The target is a DUF493 domain-containing protein from Bacteroidota.

Target sequence: MEPSQFRDLLNENNAWPSVYMFKFICPSDASTIAEVKGLFQGEISDLVMRDSSNGNYVSITIKTRVHDAGEVITYYEKASHIKGLMAL

Starting nanobody, numbered sequentially along the chain: QVQLQESGGGSVQAGGSLTLSCAASGYTSSIYLMGWFRQAPGKENEGVAAINLRGGLATYADSVKGRFTISRDNAKDTVYLRMNSLKPEDTAIYYCASSGLPVFRREAFDYWGQGTQVTVSS

Here is the predicted structure of the unmutated complex.
């Protein structure tokens, strides 16, 4: 079960394979940040982190090469096991 | 399958307050995010607020920050949108939606309520 509209959006806006940019917001704590980085298992082309203005959250931007929309969705499915995470 | 039922819509004067509720039923263990979207006449559907049910992280559209608060009661599988300092521009049909993914984009939400009207008169 998966959002077919989201797959269609990904296919319409990208030519595969490509470097895809993930943007996450999560609590600013080391274990959660480590879980986010661990989703990619060293496949990261670029990583940028920025604290929120109040310091309670961090935005994490990760670029990685993906082969199709299904791979992007798989990353988000794996991310759904991390508490306190949101992707934009 | 997930079913979503909104309640709490209505008419208020500008500056007033309303609280919307959305109760989820069915296979609610599959839900990661619940959120609110709104559709005003002549405008595109826009995300208003979302909350992560597994950790409580909330995010808001810039247009409602500081005025709206999303919260959850996981024991009841219910989220609330407390709307303060309402403006005529907030007039819209408000839809509750849920997703098994952590993605706050309309296309990633699988289940939708029927919508509840909020009308803010000047």
């Amino acid at each position: 079960m998966e959002p077919s509209q989201f797959r269609d959006l990904l296919n319409e806006n990208n030519a595969w394979p490509s470097v895809y940019m993930f943007k996450f917001i999560c609590p600013s704590d080391a274990s959660t940040i480590a879980e986010v980085k661990g989703l990619f298992q060293g496949e990261i082309s670029d990583l940028v982190m920025r604290d929120s203005s109040n310091g309670n959250y961090v935005s994490i931007t990760i670029k990685t090469r993906v082969h199709d929309a299904g791979e992007v969705i798989t990353y988000y499915e794996k991310a759904s096991h991390i508490k306190g995470l949101m992707a934009l | 399958q997930v079913q979503l039922q909104e309640s709490g819509g209505g008419s208020v004067q500008a500056g007033g307050s309303l609280t919307l509720s959305c109760a989820a039923s069915g296979y609610t263990s599959s839900i990661y995010l619940m959120g609110w979207f709104r559709q005003a006449p002549g405008k595109e559907n826009e995300g208003v607020a979302a909350i992560n049910l597994r950790g409580g992280l909330a995010t808001y559209a810039d247009s409602v920050k500081g005025r709206f608060t999303i919260s959850r009661d996981n024991a009841k599988d219910t989220v609330y949108l407390r709307m303060n300092s309402l403006k005529p521009e907030d007039t819209a049909i408000y839809y509750c939606a849920s997703s098994g993914l952590p993605v706050f984009r309309r296309e990633a939400f699988d289940y939708w309520g029927q919508g509840t009207q909020v009308t803010v008169s000047s």

All structures and binding outcomes here are computed predictions, not measurements.

The first step changes binder Gly100 to Asn in CDR3. Computationally, the variant binds comparably to the starting design, which remains our reference, the best design so far. Glycine only grazes target Ser80, and asparagine does no more.

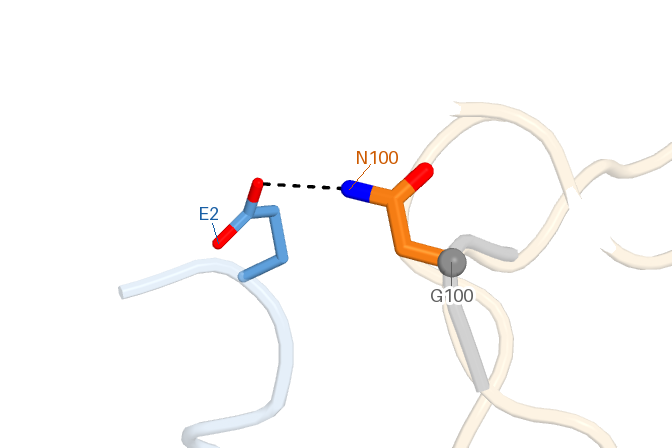
Gly100 to Asn, with the old residue in gray, the new one in orange and target Glu2 in blue. Dashes in these pictures mark polar contacts in a single prediction; the discussion ignores those that don't recur across predictions.

With Pro102 to Tyr in CDR3, the binder's predicted grip loosens sharply. Proline rests against target Tyr76, Ala79 and Ser80. Tyrosine keeps the backbone hydrogen bond with target Ala87, but of those three helix residues it retains only Ser80. A large aromatic ring probably fits poorly here, and the change is dropped.

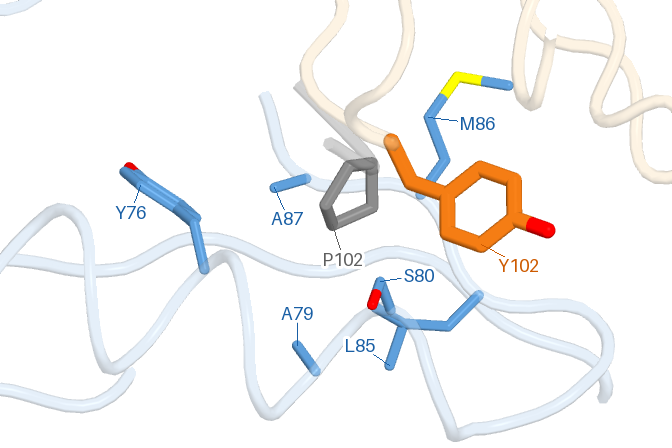
Pro102 to Tyr, with target Tyr76, Ala79, Ser80 and Ala87.

Following Val103 to Leu, Arg105 to Pro and Tyr111 to Trp in CDR3, the complex shows greatly impaired predicted binding. In the reference, which we keep, Val103 lies against target Phe6 and Tyr76, Arg105 hydrogen-bonds to the backbone of target Leu88, and Tyr111 brushes target Met1. The variant cannot be placed reliably, so its contacts are unknown and no single change can be blamed.

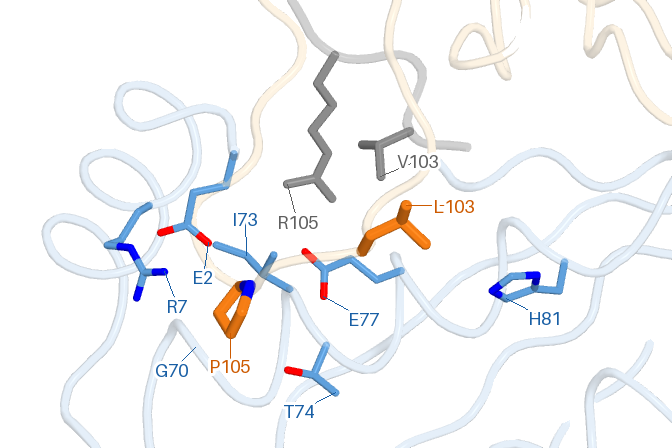
Val103 to Leu and Arg105 to Pro, overlaid on the reference pose with target Glu2, Arg7, Ile73 and Glu77.

The binder carrying Leu33 to Val in CDR1 and Phe104 to Tyr in CDR3 is predicted to bind less well than the reference. Valine meets target Met86 more fully than leucine does, and tyrosine preserves both the Met86 contact and the backbone bond with target Ala87. Elsewhere, binder Ala50 loses target Met86 and binder Val103 loses target Phe6, so the cost may be indirect. Neither change is kept.

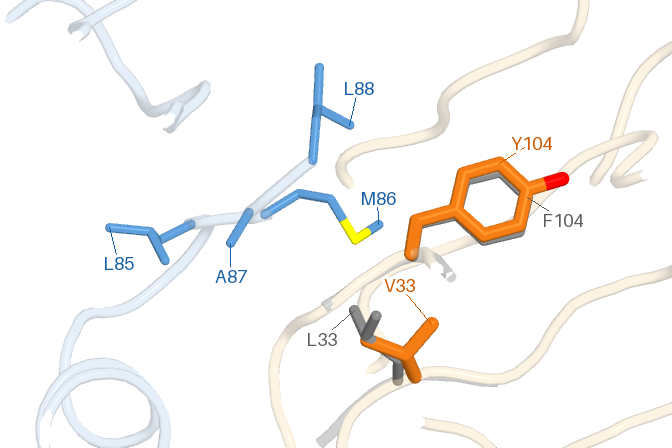
Phe104 to Tyr and Leu33 to Val, with target Leu85 through Leu88.

The modelled grip of the Arg105 to Gly variant loosens greatly, and the reference stands. Glycine removes the side chain that bonds to the backbone of target Leu88, and no dependable pose emerges. Because this change comes alone, we can infer that the CDR3 loop needs a substantial side chain here, or tolerates glycine's flexibility poorly.

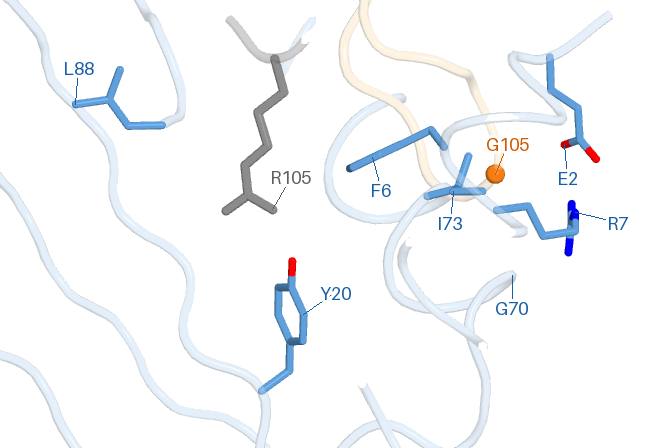
Arg105 to Gly, overlaid on the reference pose with target Phe6, Tyr20 and Leu88.

After Leu101 to Asn and Glu107 to Leu in CDR3, predicted binding is severely impaired, and both are discarded. Leu101 normally sits against target Tyr76 and Glu77, while Glu107 lies along target Gln5, Phe6 and Leu9 and shares a backbone hydrogen bond with Phe6. Contacts with two target helices are thus at stake, but the variant's position is too uncertain to show which suffers.

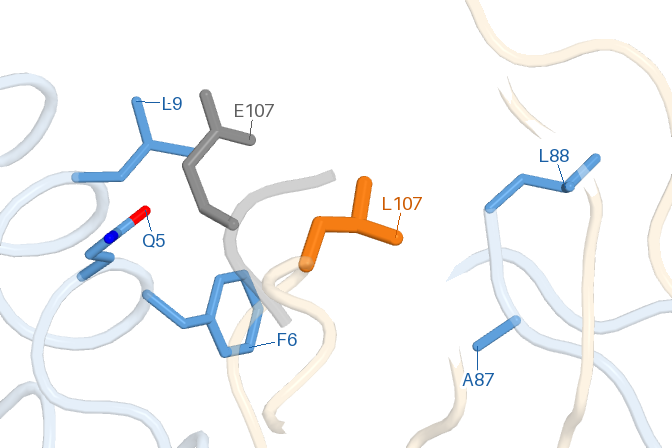
Glu107 to Leu, overlaid on the reference pose with target Gln5, Phe6 and Leu9.

Computationally, the binder carrying Gly55 to Arg in CDR2 binds better than the reference. Where glycine only skims target Gly84, arginine lies against target Pro27 and Gly84, forms a salt bridge with Asp29 and hydrogen-bonds to Thr32. Its length and positive charge plausibly help by reaching an acidic site that glycine cannot. This variant becomes the reference.

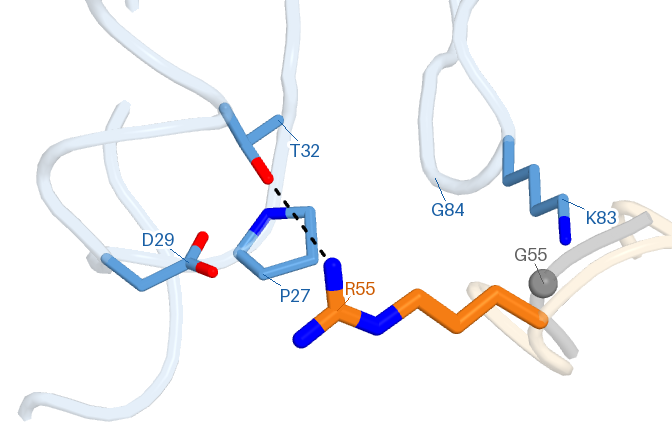
Gly55 to Arg, with target Pro27, Asp29, Thr32 and Gly84.

With Tyr32 to His in CDR1, the predicted grip loosens. Tyrosine contacts target Ser80, Ile82 and Leu85 and hydrogen-bonds to the backbone of the latter two, whereas histidine touches and bonds to Ser80 alone. In this design, the shorter ring seems to give up the target loop without enough in return. Tyrosine stays.

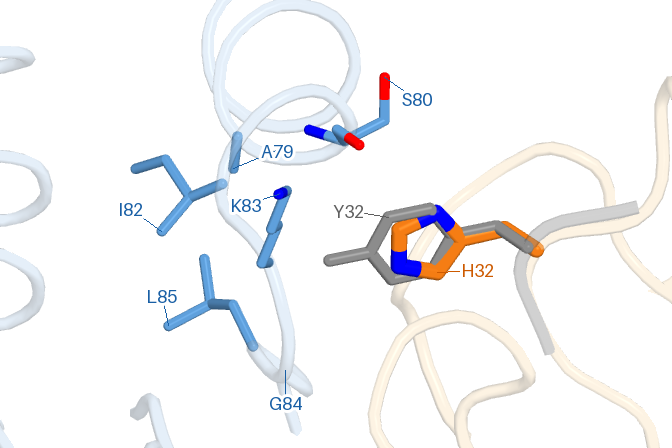
Tyr32 to His, with target Ser80, Ile82 and Leu85.

Following Thr59 to Tyr in CDR2, with Gly100 to Arg and Pro102 to Val in CDR3, the complex shows improved predicted binding. Threonine reaches only target Met86, while the broader tyrosine also covers the hydrophobic Ile25 and Leu88. Arg100 adds a salt bridge with target Glu77.

Val102 trades target Tyr76 and Ala79 for Leu85 and Met86, keeps the Ala87 bond and gains a backbone hydrogen bond to Ser80. Unlike proline, valine has a backbone NH to donate. Any of these gains could contribute, and all three changes enter the reference together.

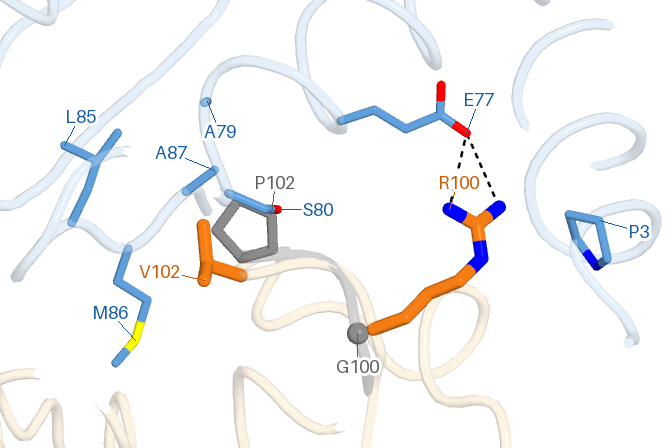
Pro102 to Val and Gly100 to Arg, with target Glu77, Ser80 and Leu85 through Ala87.

The binder carrying Leu101 to Tyr is computed to bind far less well than the reference. Leucine touches target Phe6, Tyr76 and Glu77, and tyrosine keeps only the last two. A rigid, hydroxyl-bearing ring may fit badly between the helices, although one lost contact hardly explains so large an effect. Leucine is retained.

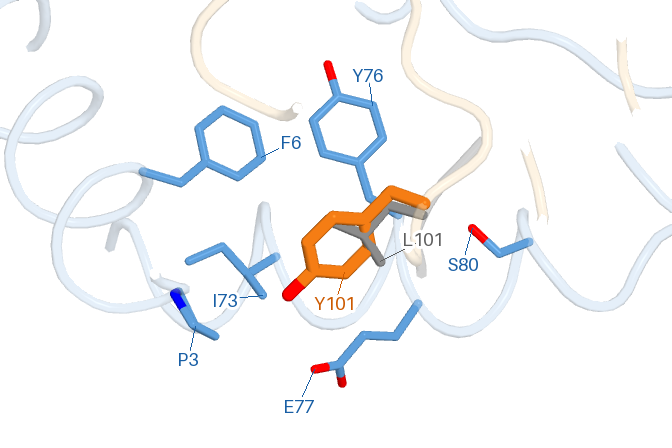
Leu101 to Tyr, with target Phe6, Tyr76 and Glu77.

With binder Arg55 to Lys and Glu107 to Ile, the modelled grip loosens drastically, so neither is adopted. Lysine keeps the positive charge but may not reproduce arginine's bonds to target Asp29 and Thr32. Isoleucine puts a branched hydrocarbon where glutamate lies along target Gln5, Phe6 and Leu9. There is no trustworthy pose to inspect, but the earlier pair with a hydrophobic residue at binder position 107 fares similarly, which casts suspicion on that change.

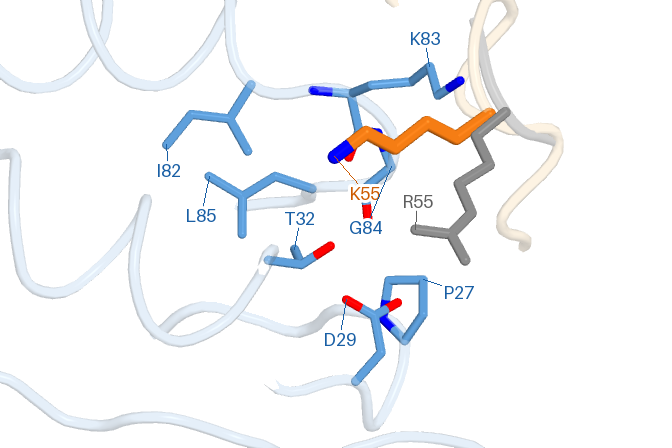
Arg55 to Lys, overlaid on the reference pose with target Pro27, Asp29 and Thr32.

After Arg100 to Ser, Leu101 to Phe and Arg105 to Phe in CDR3, predicted binding is greatly impaired, and the reference holds. Serine cannot form the salt bridge with target Glu77, and a ring replaces the leucine between the helices. Arg105 by now touches target Leu88 and hydrogen-bonds to Tyr20, a bond that phenylalanine's side chain cannot make. The variant has no reliable placement, and these possible costs cannot be separated.

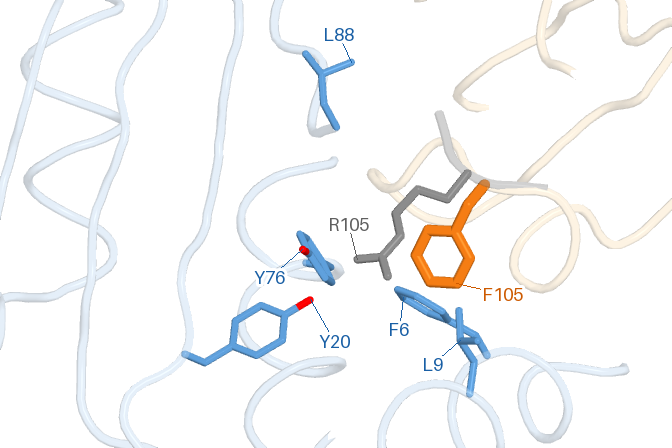
Arg105 to Phe, overlaid on the reference pose with target Phe6, Leu9, Tyr20 and Leu88.

Computationally, the binder carrying Arg55 to His and Tyr111 to Leu binds comparably to the reference, which stays. Histidine remains against target Lys83 and Gly84 but loses Pro27, Asp29 and Thr32. Neither residue at binder position 111 makes a lasting contact. The salt bridge to target Asp29 therefore appears dispensable at this stage.

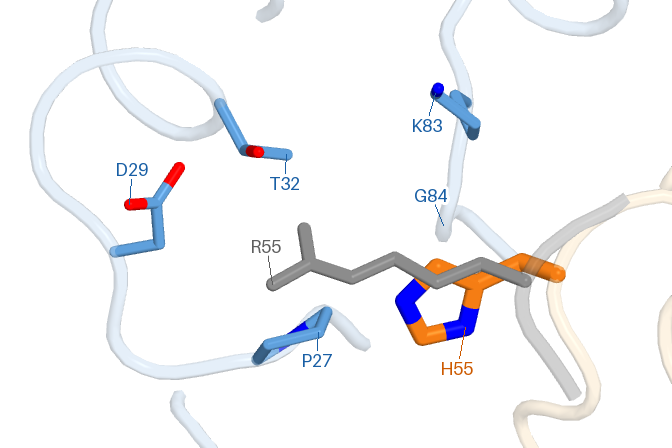
Arg55 to His, with target Pro27, Asp29, Thr32, Lys83 and Gly84.

With binder Tyr32 to Lys and Arg55 to Gly, the predicted grip tightens. The direct contacts do not explain this: lysine only grazes target Ser80 and His81, which tyrosine rests against, and glycine gives up arginine's salt bridge and hydrogen bond. However, binder Arg54 gains hydrogen bonds to the backbone of target His81 and Gly84, and binder Leu57 reaches target Pro27, so CDR2 may settle more snugly. Both changes pass into the reference.

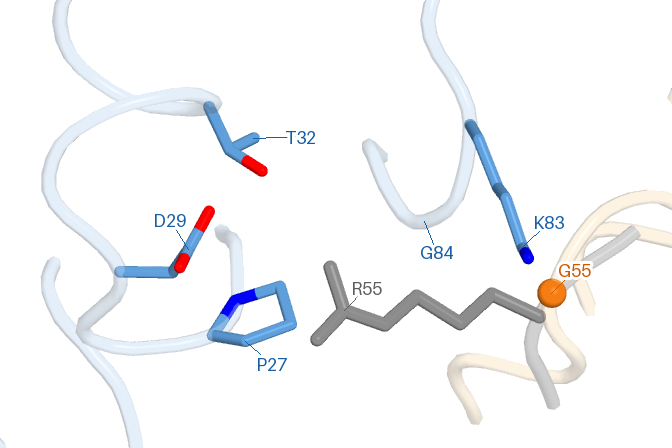
Arg55 to Gly, with target Pro27, Asp29, Thr32, Lys83 and Gly84.

Following Phe104 to Met and Arg106 to Trp in CDR3, the complex shows impaired predicted binding. Methionine keeps target Met86 and the Ala87 backbone bond but loses Leu88, while tryptophan finds target Gln5 where arginine has no stable partner. Binder Leu57 and Tyr59 also lose target Pro27 and Ile25, respectively. Thinner hydrophobic packing may outweigh the new contact, and the pair is dropped.

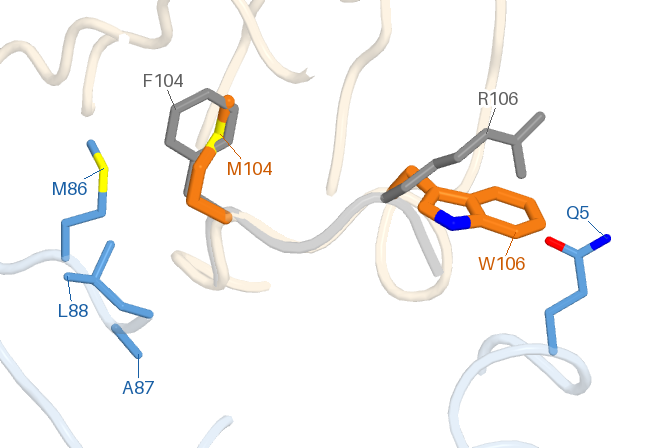
Phe104 to Met and Arg106 to Trp, with target Gln5 and Met86 through Leu88.

The binder carrying Arg105 to Trp is predicted to bind about as well as the reference and does not replace it. Tryptophan loses the hydrogen bond to target Tyr20, but lies against Phe6, Leu9 and Leu88 and bonds to the Leu88 backbone. Arginine and tryptophan are both large hydrogen-bond donors, which suggests that these properties matter more here than charge.

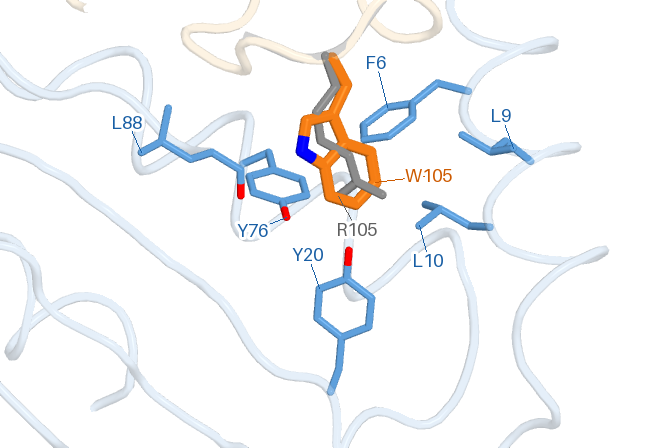
Arg105 to Trp, with target Phe6, Leu9, Tyr20 and Leu88.

With Ile51 to Phe and Leu57 to Met in CDR2, plus Leu101 to Trp in CDR3, the modelled grip loosens. Binder position 51 scarcely meets target Met86 either way, and methionine loses target Cys26, Pro27 and Leu85. Tryptophan adds target Glu2, Pro3 and Ile73 to leucine's contacts, but its neighbor Arg100 loses the salt bridge with target Glu77. The larger ring may displace a useful interaction, though this step does not isolate it. None is kept.

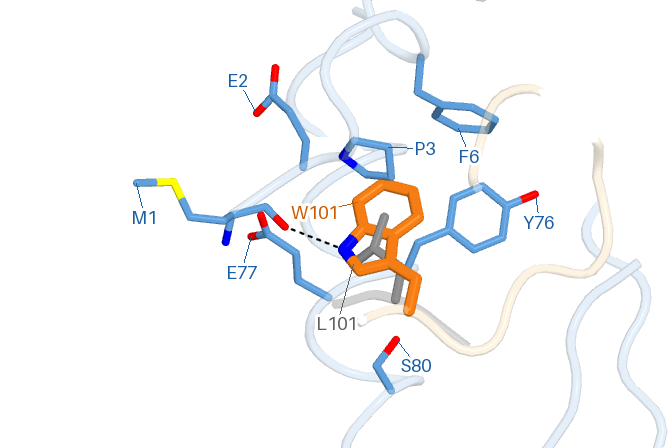
Leu101 to Trp, with target Glu2, Pro3, Phe6, Tyr76 and Glu77.

After Lys32 to Tyr in CDR1 and Asn52 to Val in CDR2, predicted binding is essentially unchanged, and the reference stays. Tyrosine again rests on target Ser80 and His81. Valine exchanges asparagine's bond to the backbone of target Leu85 for contact with Gly84 and Met86, while binder Leu33 loses target Met86 and binder Leu57 loses target Leu85. The gains and losses may simply cancel.

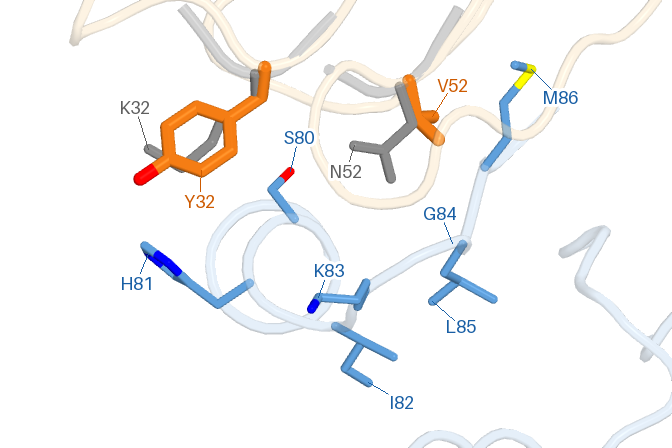
Asn52 to Val and Lys32 to Tyr, with target Ser80, His81 and Gly84 through Met86.

Computationally, the binder carrying Leu57 to Met alone binds comparably to the reference, so leucine remains. Methionine still covers target Ile25, Tyr57, Gly84 and Met86, apparently enough hydrophobic surface to do without Cys26, Pro27 and Leu85. The earlier decline involving this change therefore probably owes more to Leu101 to Trp, Ile51 to Phe or the combination.

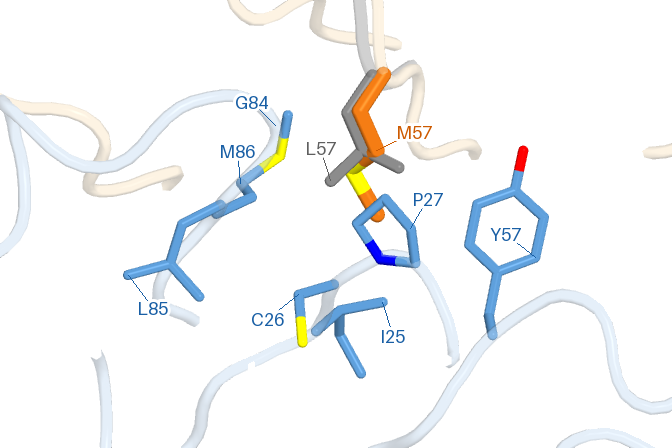
Leu57 to Met, with target Ile25 through Pro27, Tyr57 and Gly84 through Met86.

The best design overall carries Tyr32 to Lys, Thr59 to Tyr, Gly100 to Arg and Pro102 to Val, with position 55 back at its original glycine. It is predicted to bind far better than the starting nanobody, and its interface is modelled with confidence.

Final sequence: QVQLQESGGGSVQAGGSLTLSCAASGYTSSIKLMGWFRQAPGKENEGVAAINLRGGLAYYADSVKGRFTISRDNAKDTVYLRMNSLKPEDTAIYYCASSRLVVFRREAFDYWGQGTQVTVSS

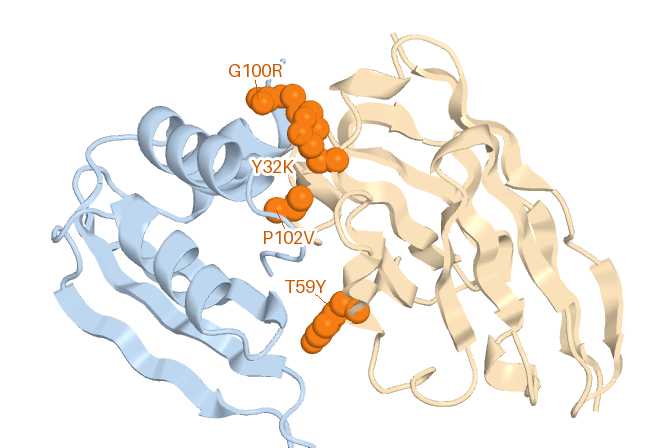
The final complex, with the target in pale blue, the binder in pale orange and side chains that differ from the start as orange spheres.

The predictions favor a binder that covers the target's tail, Gly84 to Leu88, with hydrophobic side chains while hydrogen-bonding to its backbone. Binder Leu33, Ala50, Leu57, Tyr59, Val102 and Phe104 gather around target Met86. The backbones of binder residues 102 and 104 pair with target Ala87, and binder Asn52 and Arg54 add hydrogen bonds nearby. On the binder, position 57 accepts leucine or methionine, position 102 suits a compact residue, and the best design has aromatic rings at 59 and 104.

Against the target's helices, the favored binder has a positive charge at 100 facing target Glu77, leucine at 101, valine at 103 and glutamate at 107, although only the leucine is tested by replacing it alone. Binder position 105 appears to need a large hydrogen-bond donor, arginine or tryptophan. Preferences at binder positions 32 and 55 depend on the rest of the design, so a contact that helps early may later be expendable.

The clearest things to avoid in the binder are tyrosine at 101 or 102 and glycine at 105. Other replacements at 101, hydrophobic residues at 107, proline or phenylalanine at 105 and substitutes for Phe104 also accompany weaker predicted binding, but that evidence comes only from combined changes.